The target is a MarR family winged helix-turn-helix transcriptional regulator from Pseudomonas. The site spans a pair of strands and the loops and helices beside them.

Target sequence: MFDLQNIGTQQTAMEAFFFGYQAFTAKADEMLARRGLSRVHHRILFFIGKYPGLSMKQLLGYLGVSKQALNTPLRQLLEMDLVESLAAEDDKRKRLLGLTREGAKLELALRREQAKLLQRAFGEAGEAAVEGWLRVNQALGRAHQAATVQE

Starting minibinder, 70 residues: MSRREIRRRWARIFILRNRDELLERIRRSGGGEITAEDIKKARRVPRQANPDVELSDEEIAEILREYLSD

In silico complex, binder last:
Amino acid sequence: MFDLQNIGTQQTAMEAFFFGYQAFTAKADEMLARRGLSRVHHRILFFIGKYPGLSMKQLLGYLGVSKQALNTPLRQLLEMDLVESLAAEDDKRKRLLGLTREGAKLELALRREQAKLLQRAFGEAGEAAVEGWLRVNQALGRAHQAATVQE
Amino acid sequence: MSRREIRRRWARIFILRNRDELLERIRRSGGGEITAEDIKKARRVPRQANPDVELSDEEIAEILREYLSD
């Protein structure tokens, strides 16, 4: 069992998290930048692809950003025909967001590059480490969401 | 476009991009046979996803078969 109260262990974990995340995003960032896009566009594509038919309110909830922060990047994705907004005949006020075929191709390509890195790292680290990594990151995510959403 | 047509349009995209491991398993099974468990897995959407995406087993199976025919 690691000494979870040890400052050196905590500092090592912080550094590993920073460099791991940099590695995780590096190729995707490059692919996005070639299209004039950034990480916020990637997150939009990811959530809309995972949950087709999201409303604006639901998308904001997943992203954890203001409507002002979302409007410009979402408009860019709509103009590039990577995302589409459809209204039902029976409720024209409700706009549902989905990926176009081209948006889905881009999102999948980005996700596949990140998956390659994870596959190599998980293979090196082993199943027990992956389970631990998941539990730690899920605990971090729950604490963050509780602090921001409850208010 | 009707709400059901919208649901079918984006269910197709959803399955293609979020169930690729399921689709690959079906394709590798040698005949592309689609089981009830495959349909259940393809339908599974997190609770906070769009509640308007509700398709019958037959509709899900049709979408899966369209992918395999391409």

The binder lays its first helix across the site, with a later loop alongside. All structures and changes in binding here come from computation, not measurement. Each step mutates the running best, initially the starting design.

Binder I6, in the first helix, packs against target L86, while loop residue Q48 grazes target Q58 and Y62. Is the I6Y and Q48S variant likely to gain or lose affinity?

It is predicted to lose affinity and is set aside. No reliable pose emerges. Tyrosine may be too bulky beside L86, but its effect cannot be separated from the serine's.

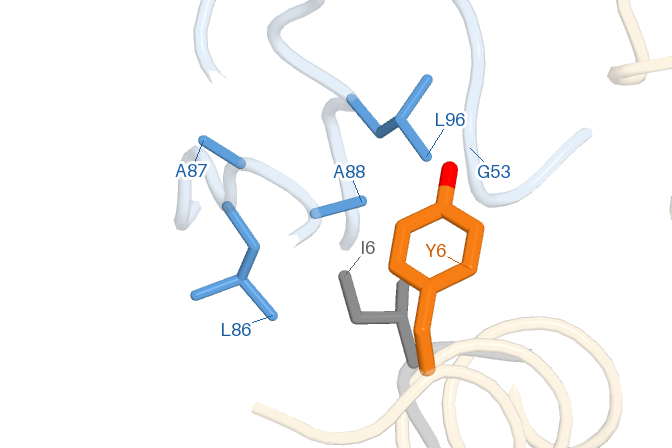
I6Y is overlaid on the earlier pose near target L86 and A88, with the old side chain gray, the new one orange and target residues blue. Here and below, any dashes link polar atoms that lie close in one sampled model; the discussion ignores those that don't recur across predictions.

Binder M1 has no steady partner, and P46 only brushes target K50 and Y51. Do the loop mutations M1R and P46K favour or disfavour binding?

They disfavour it in the prediction. The binder's placement is uncertain, and the sparse original contacts do not explain the loss.

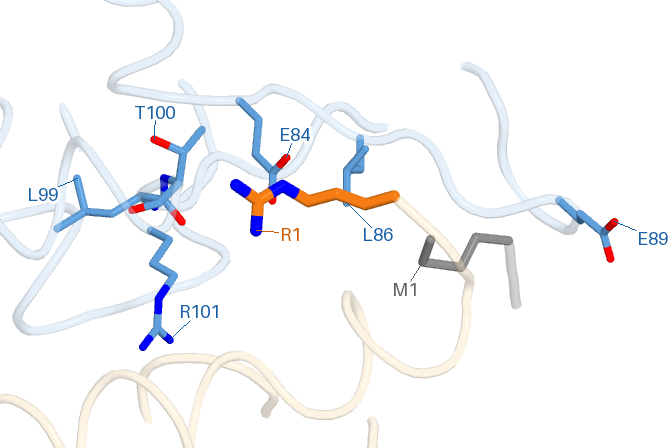
M1R is overlaid on the earlier pose near target E84, L86 and E89.

I6P and W10Y alter the first helix, where I6 touches target L86. W10 nestles against target P52, G53, E84, L86, L96, L97 and G98, and hydrogen-bonds to E84. Does this pair undermine what the running best does well?

Yes, predicted binding weakens, with no dependable pose. Proline may disturb the helix, and tyrosine may fill tryptophan's broad seat incompletely.

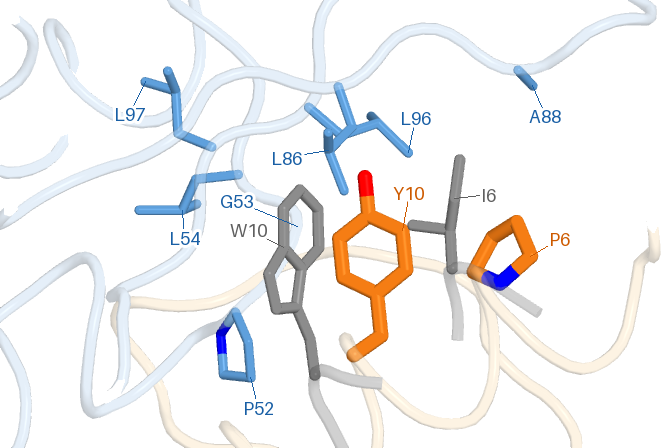
W10Y and I6P are overlaid on the earlier pose beside target P52, L86 and L96.

In the same helix, binder R3 skims target A88 and R9 forms a salt bridge with target E84. Is R3L with R9N a neutral change for binding?

No, it is computed to be detrimental. The new contacts are unresolved, but short, uncharged asparagine cannot preserve the salt bridge, which may contribute.

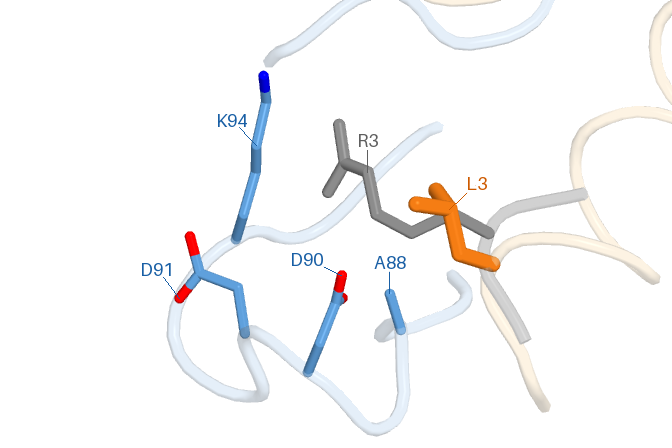
R3L is overlaid on the earlier pose near target A88, D90 and D91.

Binder N18, in the first helix, lightly touches target G49 and K50, as Q48 does target Q58 and Y62. Is affinity likely to rise or fall with N18R and Q48L?

It is expected to fall. The variant cannot be placed reliably, and such faint original contacts offer no clear cause.

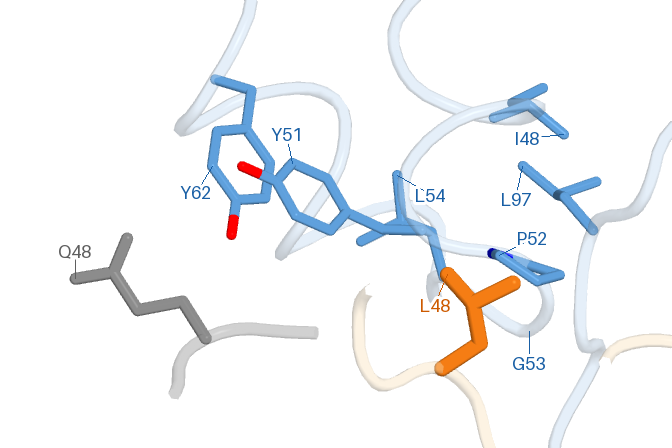
Q48L is overlaid on the earlier pose near target Y51, L54 and Y62.

W10V replaces the binder's ring between target P52 and the strands, and Q48M changes the residue grazing target Q58 and Y62. Does the pair help or hinder binding?

It hinders predicted binding and yields no trustworthy pose. Valine probably leaves much of the ring's space empty, and its side chain cannot hydrogen-bond to E84.

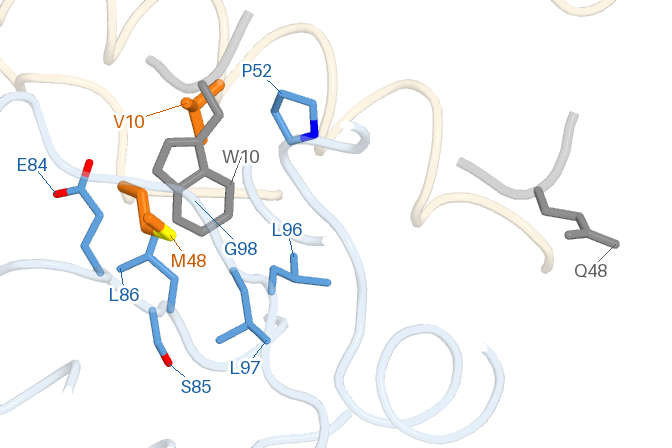
W10V and Q48M are shown with target P52, E84, L86 and L96.

Binder R9 pairs with target E84, and F14, further along the helix, rests on target K50 and P52. Do R9F and F14L undermine the running best?

Yes, modelled binding is poorer, so the starting design stays. With the pose unsettled, the lost charge pair and the lost ring at position 14 are both plausible causes.

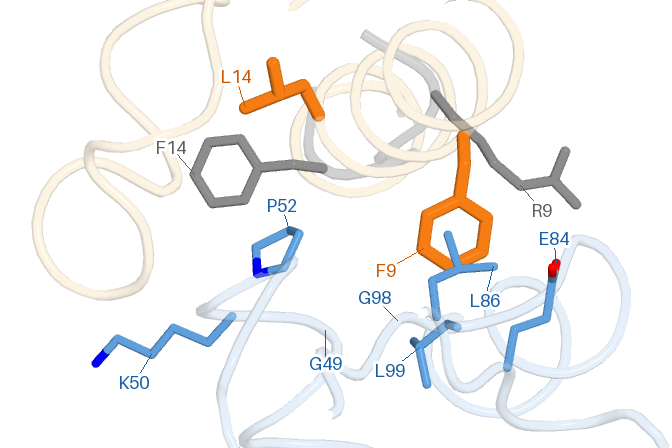
R9F and F14L are shown with target K50, P52 and E84.

Binder L16, in the first helix, just reaches target R101, while A42, in the second, has no steady contact. Are L16Y and A42L neutral for binding?

No, they are predicted to be highly beneficial, and both enter the running best. Y16 lies against target R101, A104, K105 and L108, while L42 brushes target K50. Binder M1 gains a backbone hydrogen bond to target E89, and R9 and I13 gain packing against target E84 and L99 respectively, though N50 releases target G53. The tyrosine ring plausibly suits this helical patch, where even arginine and lysine offer hydrocarbon stems, but neither mutation is tested alone.

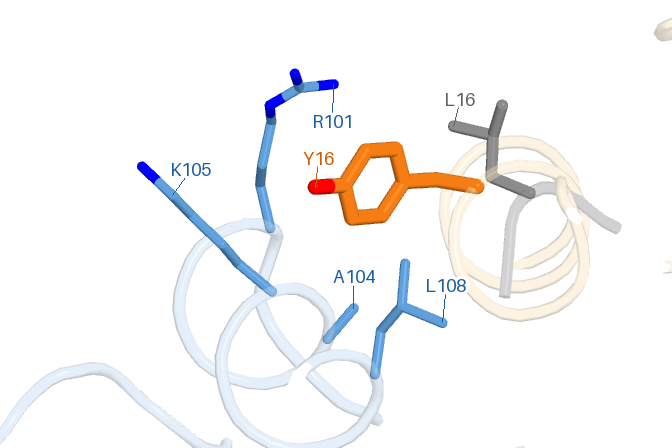
L16Y is shown with target R101, A104, K105 and L108.

Binder D20, in the first helix, now forms a salt bridge with target R112, and loop residue N50 grazes target Q58. Are D20A and N50W likely to add or cost affinity?

A large loss is predicted. Neither new residue finds a steady partner, the pose shifts, and binder R19 and V45 leave target L108 and Y51 respectively. The salt bridge may help hold the helix in position.

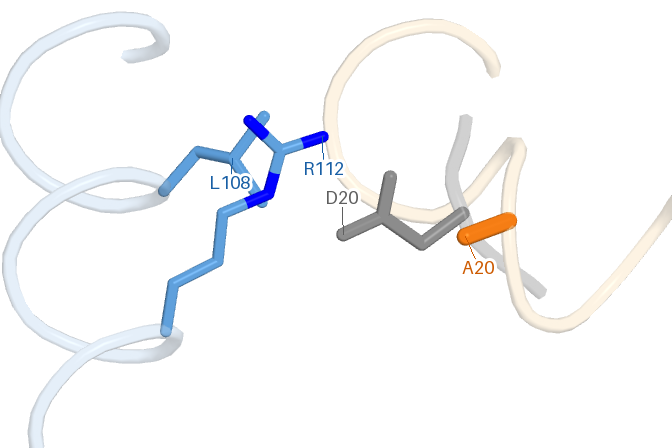
D20A is shown with target L108 and R112.

Binder I6 sits against target L86 and A88, while R9 both packs against and pairs with target E84. Do I6R and R9K favour or disfavour binding?

They strongly disfavour it in the model. R6 keeps L86 but not A88, and K9 keeps the salt bridge without the packing. The binder moves, losing M1's hydrogen bonds to target E89 and R3's salt bridge to target D90. Side-chain shape seems to matter here as well as charge.

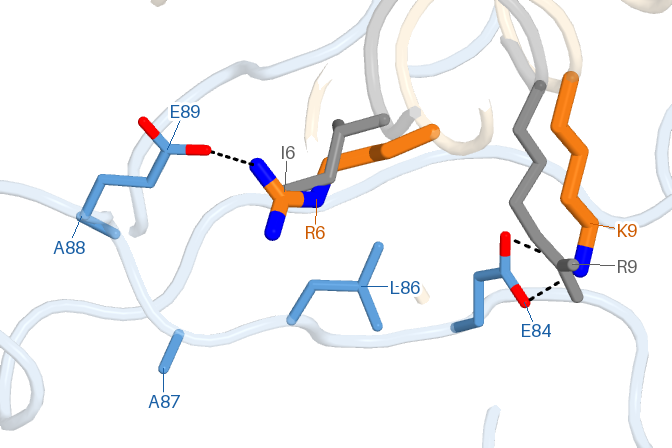
I6R and R9K are shown with target E84, L86 and A88.

Binder R17, in the first helix, contacts target G49, K50 and R111, with a salt bridge to E107 and a backbone hydrogen bond to the like-charged R111. Binder loop residue D52 pairs with target K94, near the like-charged D91. Do R17D and D52A undermine this arrangement?

Yes, predicted binding drops sharply. In a shifted pose, D17 pairs with R111 but sits near negative E107, and A52 has no steady contact. Reversing the charge apparently trades one repulsion for another, while the K94 bridge disappears.

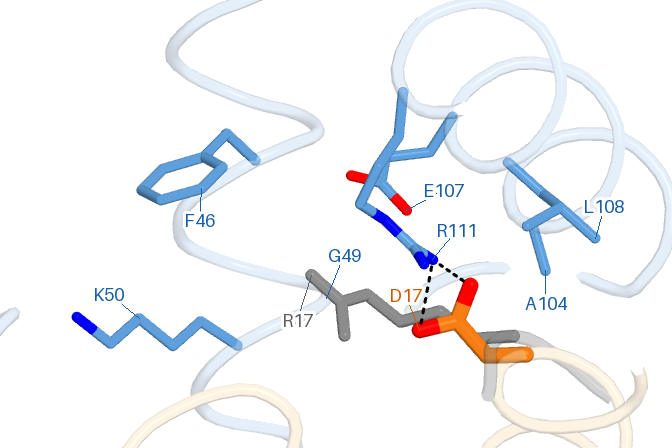
R17D is shown with target K50, E107 and R111.

Binder Y16 covers target R101, A104, K105 and L108, and D20 pairs with target R112. Is Y16W with D20M a neutral change?

No, it is predicted to be very harmful, and no clear pose results. Tryptophan may be too large for this patch, and methionine cannot supply the charge that attracts R112.

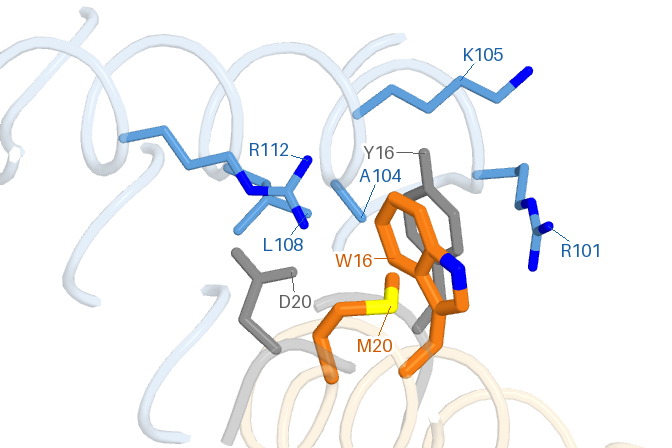
Y16W and D20M are shown with target A104, K105, L108 and R112.

Binder L42 brushes target K50, and D52 bridges to target K94 near D91. Is the L42M and D52N variant likely to gain or lose affinity?

It is expected to lose affinity. Neither replacement holds a steady contact, and as the pose shifts, binder Y16, R19 and V45 lose target R101, L108 and Y51 respectively. Asparagine resembles aspartate in shape, so the missing charge may matter in this pose.

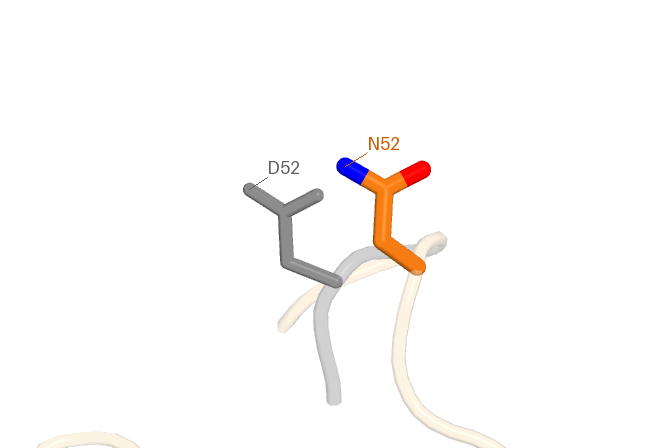
D52N is shown with the old binder overlaid on the new pose and no target residue near enough to draw.

W10I replaces the binder's ring on the target strands, and Y16L replaces its ring beside target A104 and L108. Do they work for or against binding?

They work heavily against predicted binding, leaving the placement uncertain. Both replacements are hydrophobic, which suggests that at least one position also needs a ring's breadth or its hydrogen-bonding group.

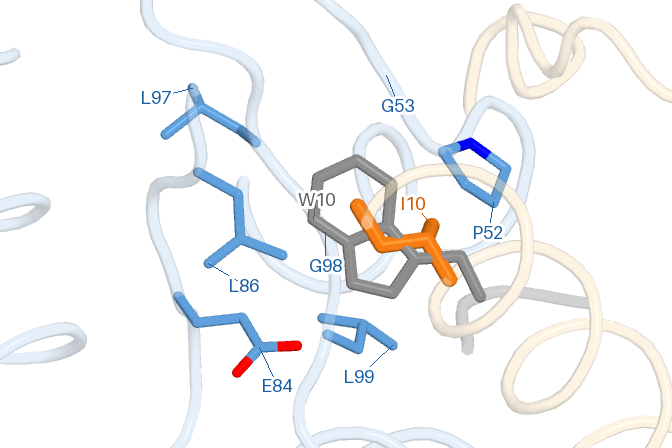
W10I is overlaid on the earlier pose near target P52, E84 and L86.

Binder I13, in the first helix, leans on target L99 and R101, and loop residue V45 on target Y51. Do I13L and V45S undermine the running best?

Yes, severely, according to the prediction. No firm pose is available, but leucine's different branching may fit poorly, and small, polar serine offers Y51 little packing surface.

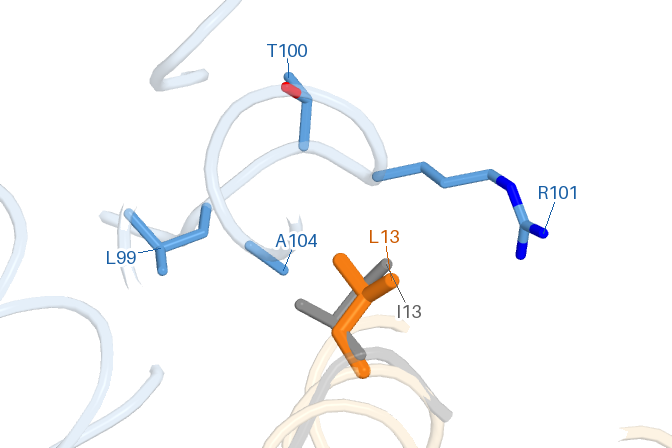
I13L is shown with target L99, R101 and A104.

Binder R9 lies along target E84 in a salt bridge, while loop residue R44 has no steady partner. Are R9M and R44L neutral for binding?

No, the computed loss is large, with no reliable pose. Methionine offers a long chain without charge. Every replacement of R9 tried accompanies a loss, suggesting that arginine suits E84, although each comes with another mutation.

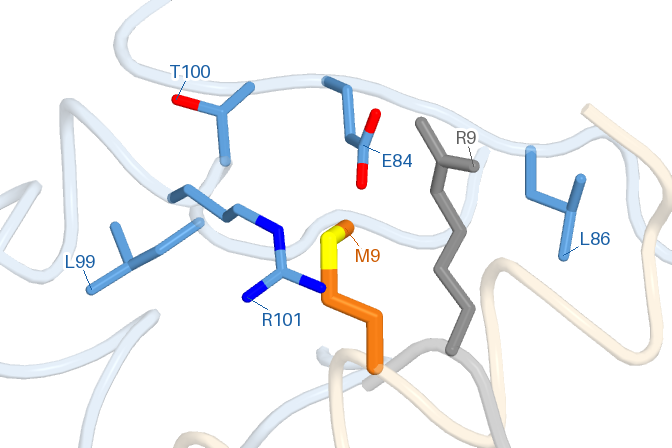
R9M is shown with target E84, L86 and L99.

Binder R17 touches target G49 and K50 and lies between the opposite charges of target E107 and R111, while Q48 now has no steady contact. Are R17I and Q48K likely to raise or lower affinity?

They are predicted to raise it greatly, and both join the running best. I17 packs against target A104, while K48 lies on target Y62 and hydrogen-bonds to the backbone of G61. Binder I13 trades target L99 for A104, N18 hydrogen-bonds to target R111, and L42 gains a backbone hydrogen bond to target K50. Binder R9 and Y16 lose packing against target E84 and R101 respectively. Isoleucine may escape the repulsion that both arginine and aspartate meet here, and lysine may secure the loop, but their shares are unknown.

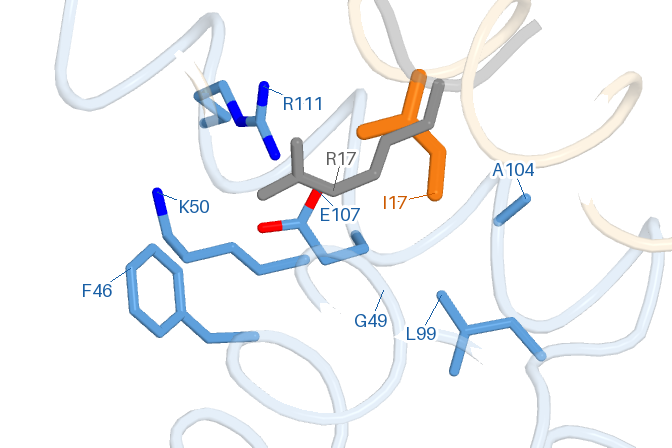
R17I is shown with target A104, E107 and R111.

The overall best design carries L16Y, R17I, A42L and Q48K. It is predicted to bind far better than the start, with a confidently modelled interface.

Final sequence: MSRREIRRRWARIFIYINRDELLERIRRSGGGEITAEDIKKLRRVPRKANPDVELSDEEIAEILREYLSD

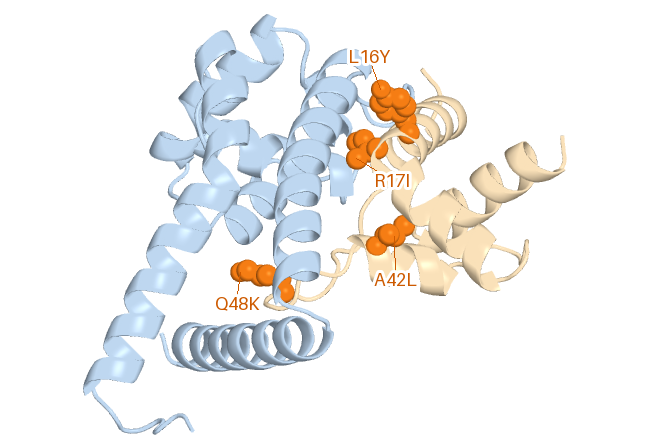
The final complex shows the target in pale blue and the binder in pale orange, with side chains that differ from the start as orange spheres.

The predictions favour a first helix with a hydrophobic face bordered by matched charges. Binder W10 supplies a broad ring for the target strands and P52, and Y16 a ring for target A104, K105 and L108. Binder I6, I13, F14 and I17 complete the face. Around it, binder R3 pairs with target D90 and D91, R9 with E84, and D20 with R112.

They also favour a loop that hugs target Y51 and Y62, using compact nonpolar side chains at binder V45 and P51 and a long hydrogen-bond donor at K48. Because the mutations come in pairs, advice on any single position is an inference. With that limit, the predictions argue against shrinking W10, replacing Y16 with leucine or tryptophan, putting proline or bulky residues at position 6, making position 17 acidic, or giving up the arginine at 9 or the negative charge at 20.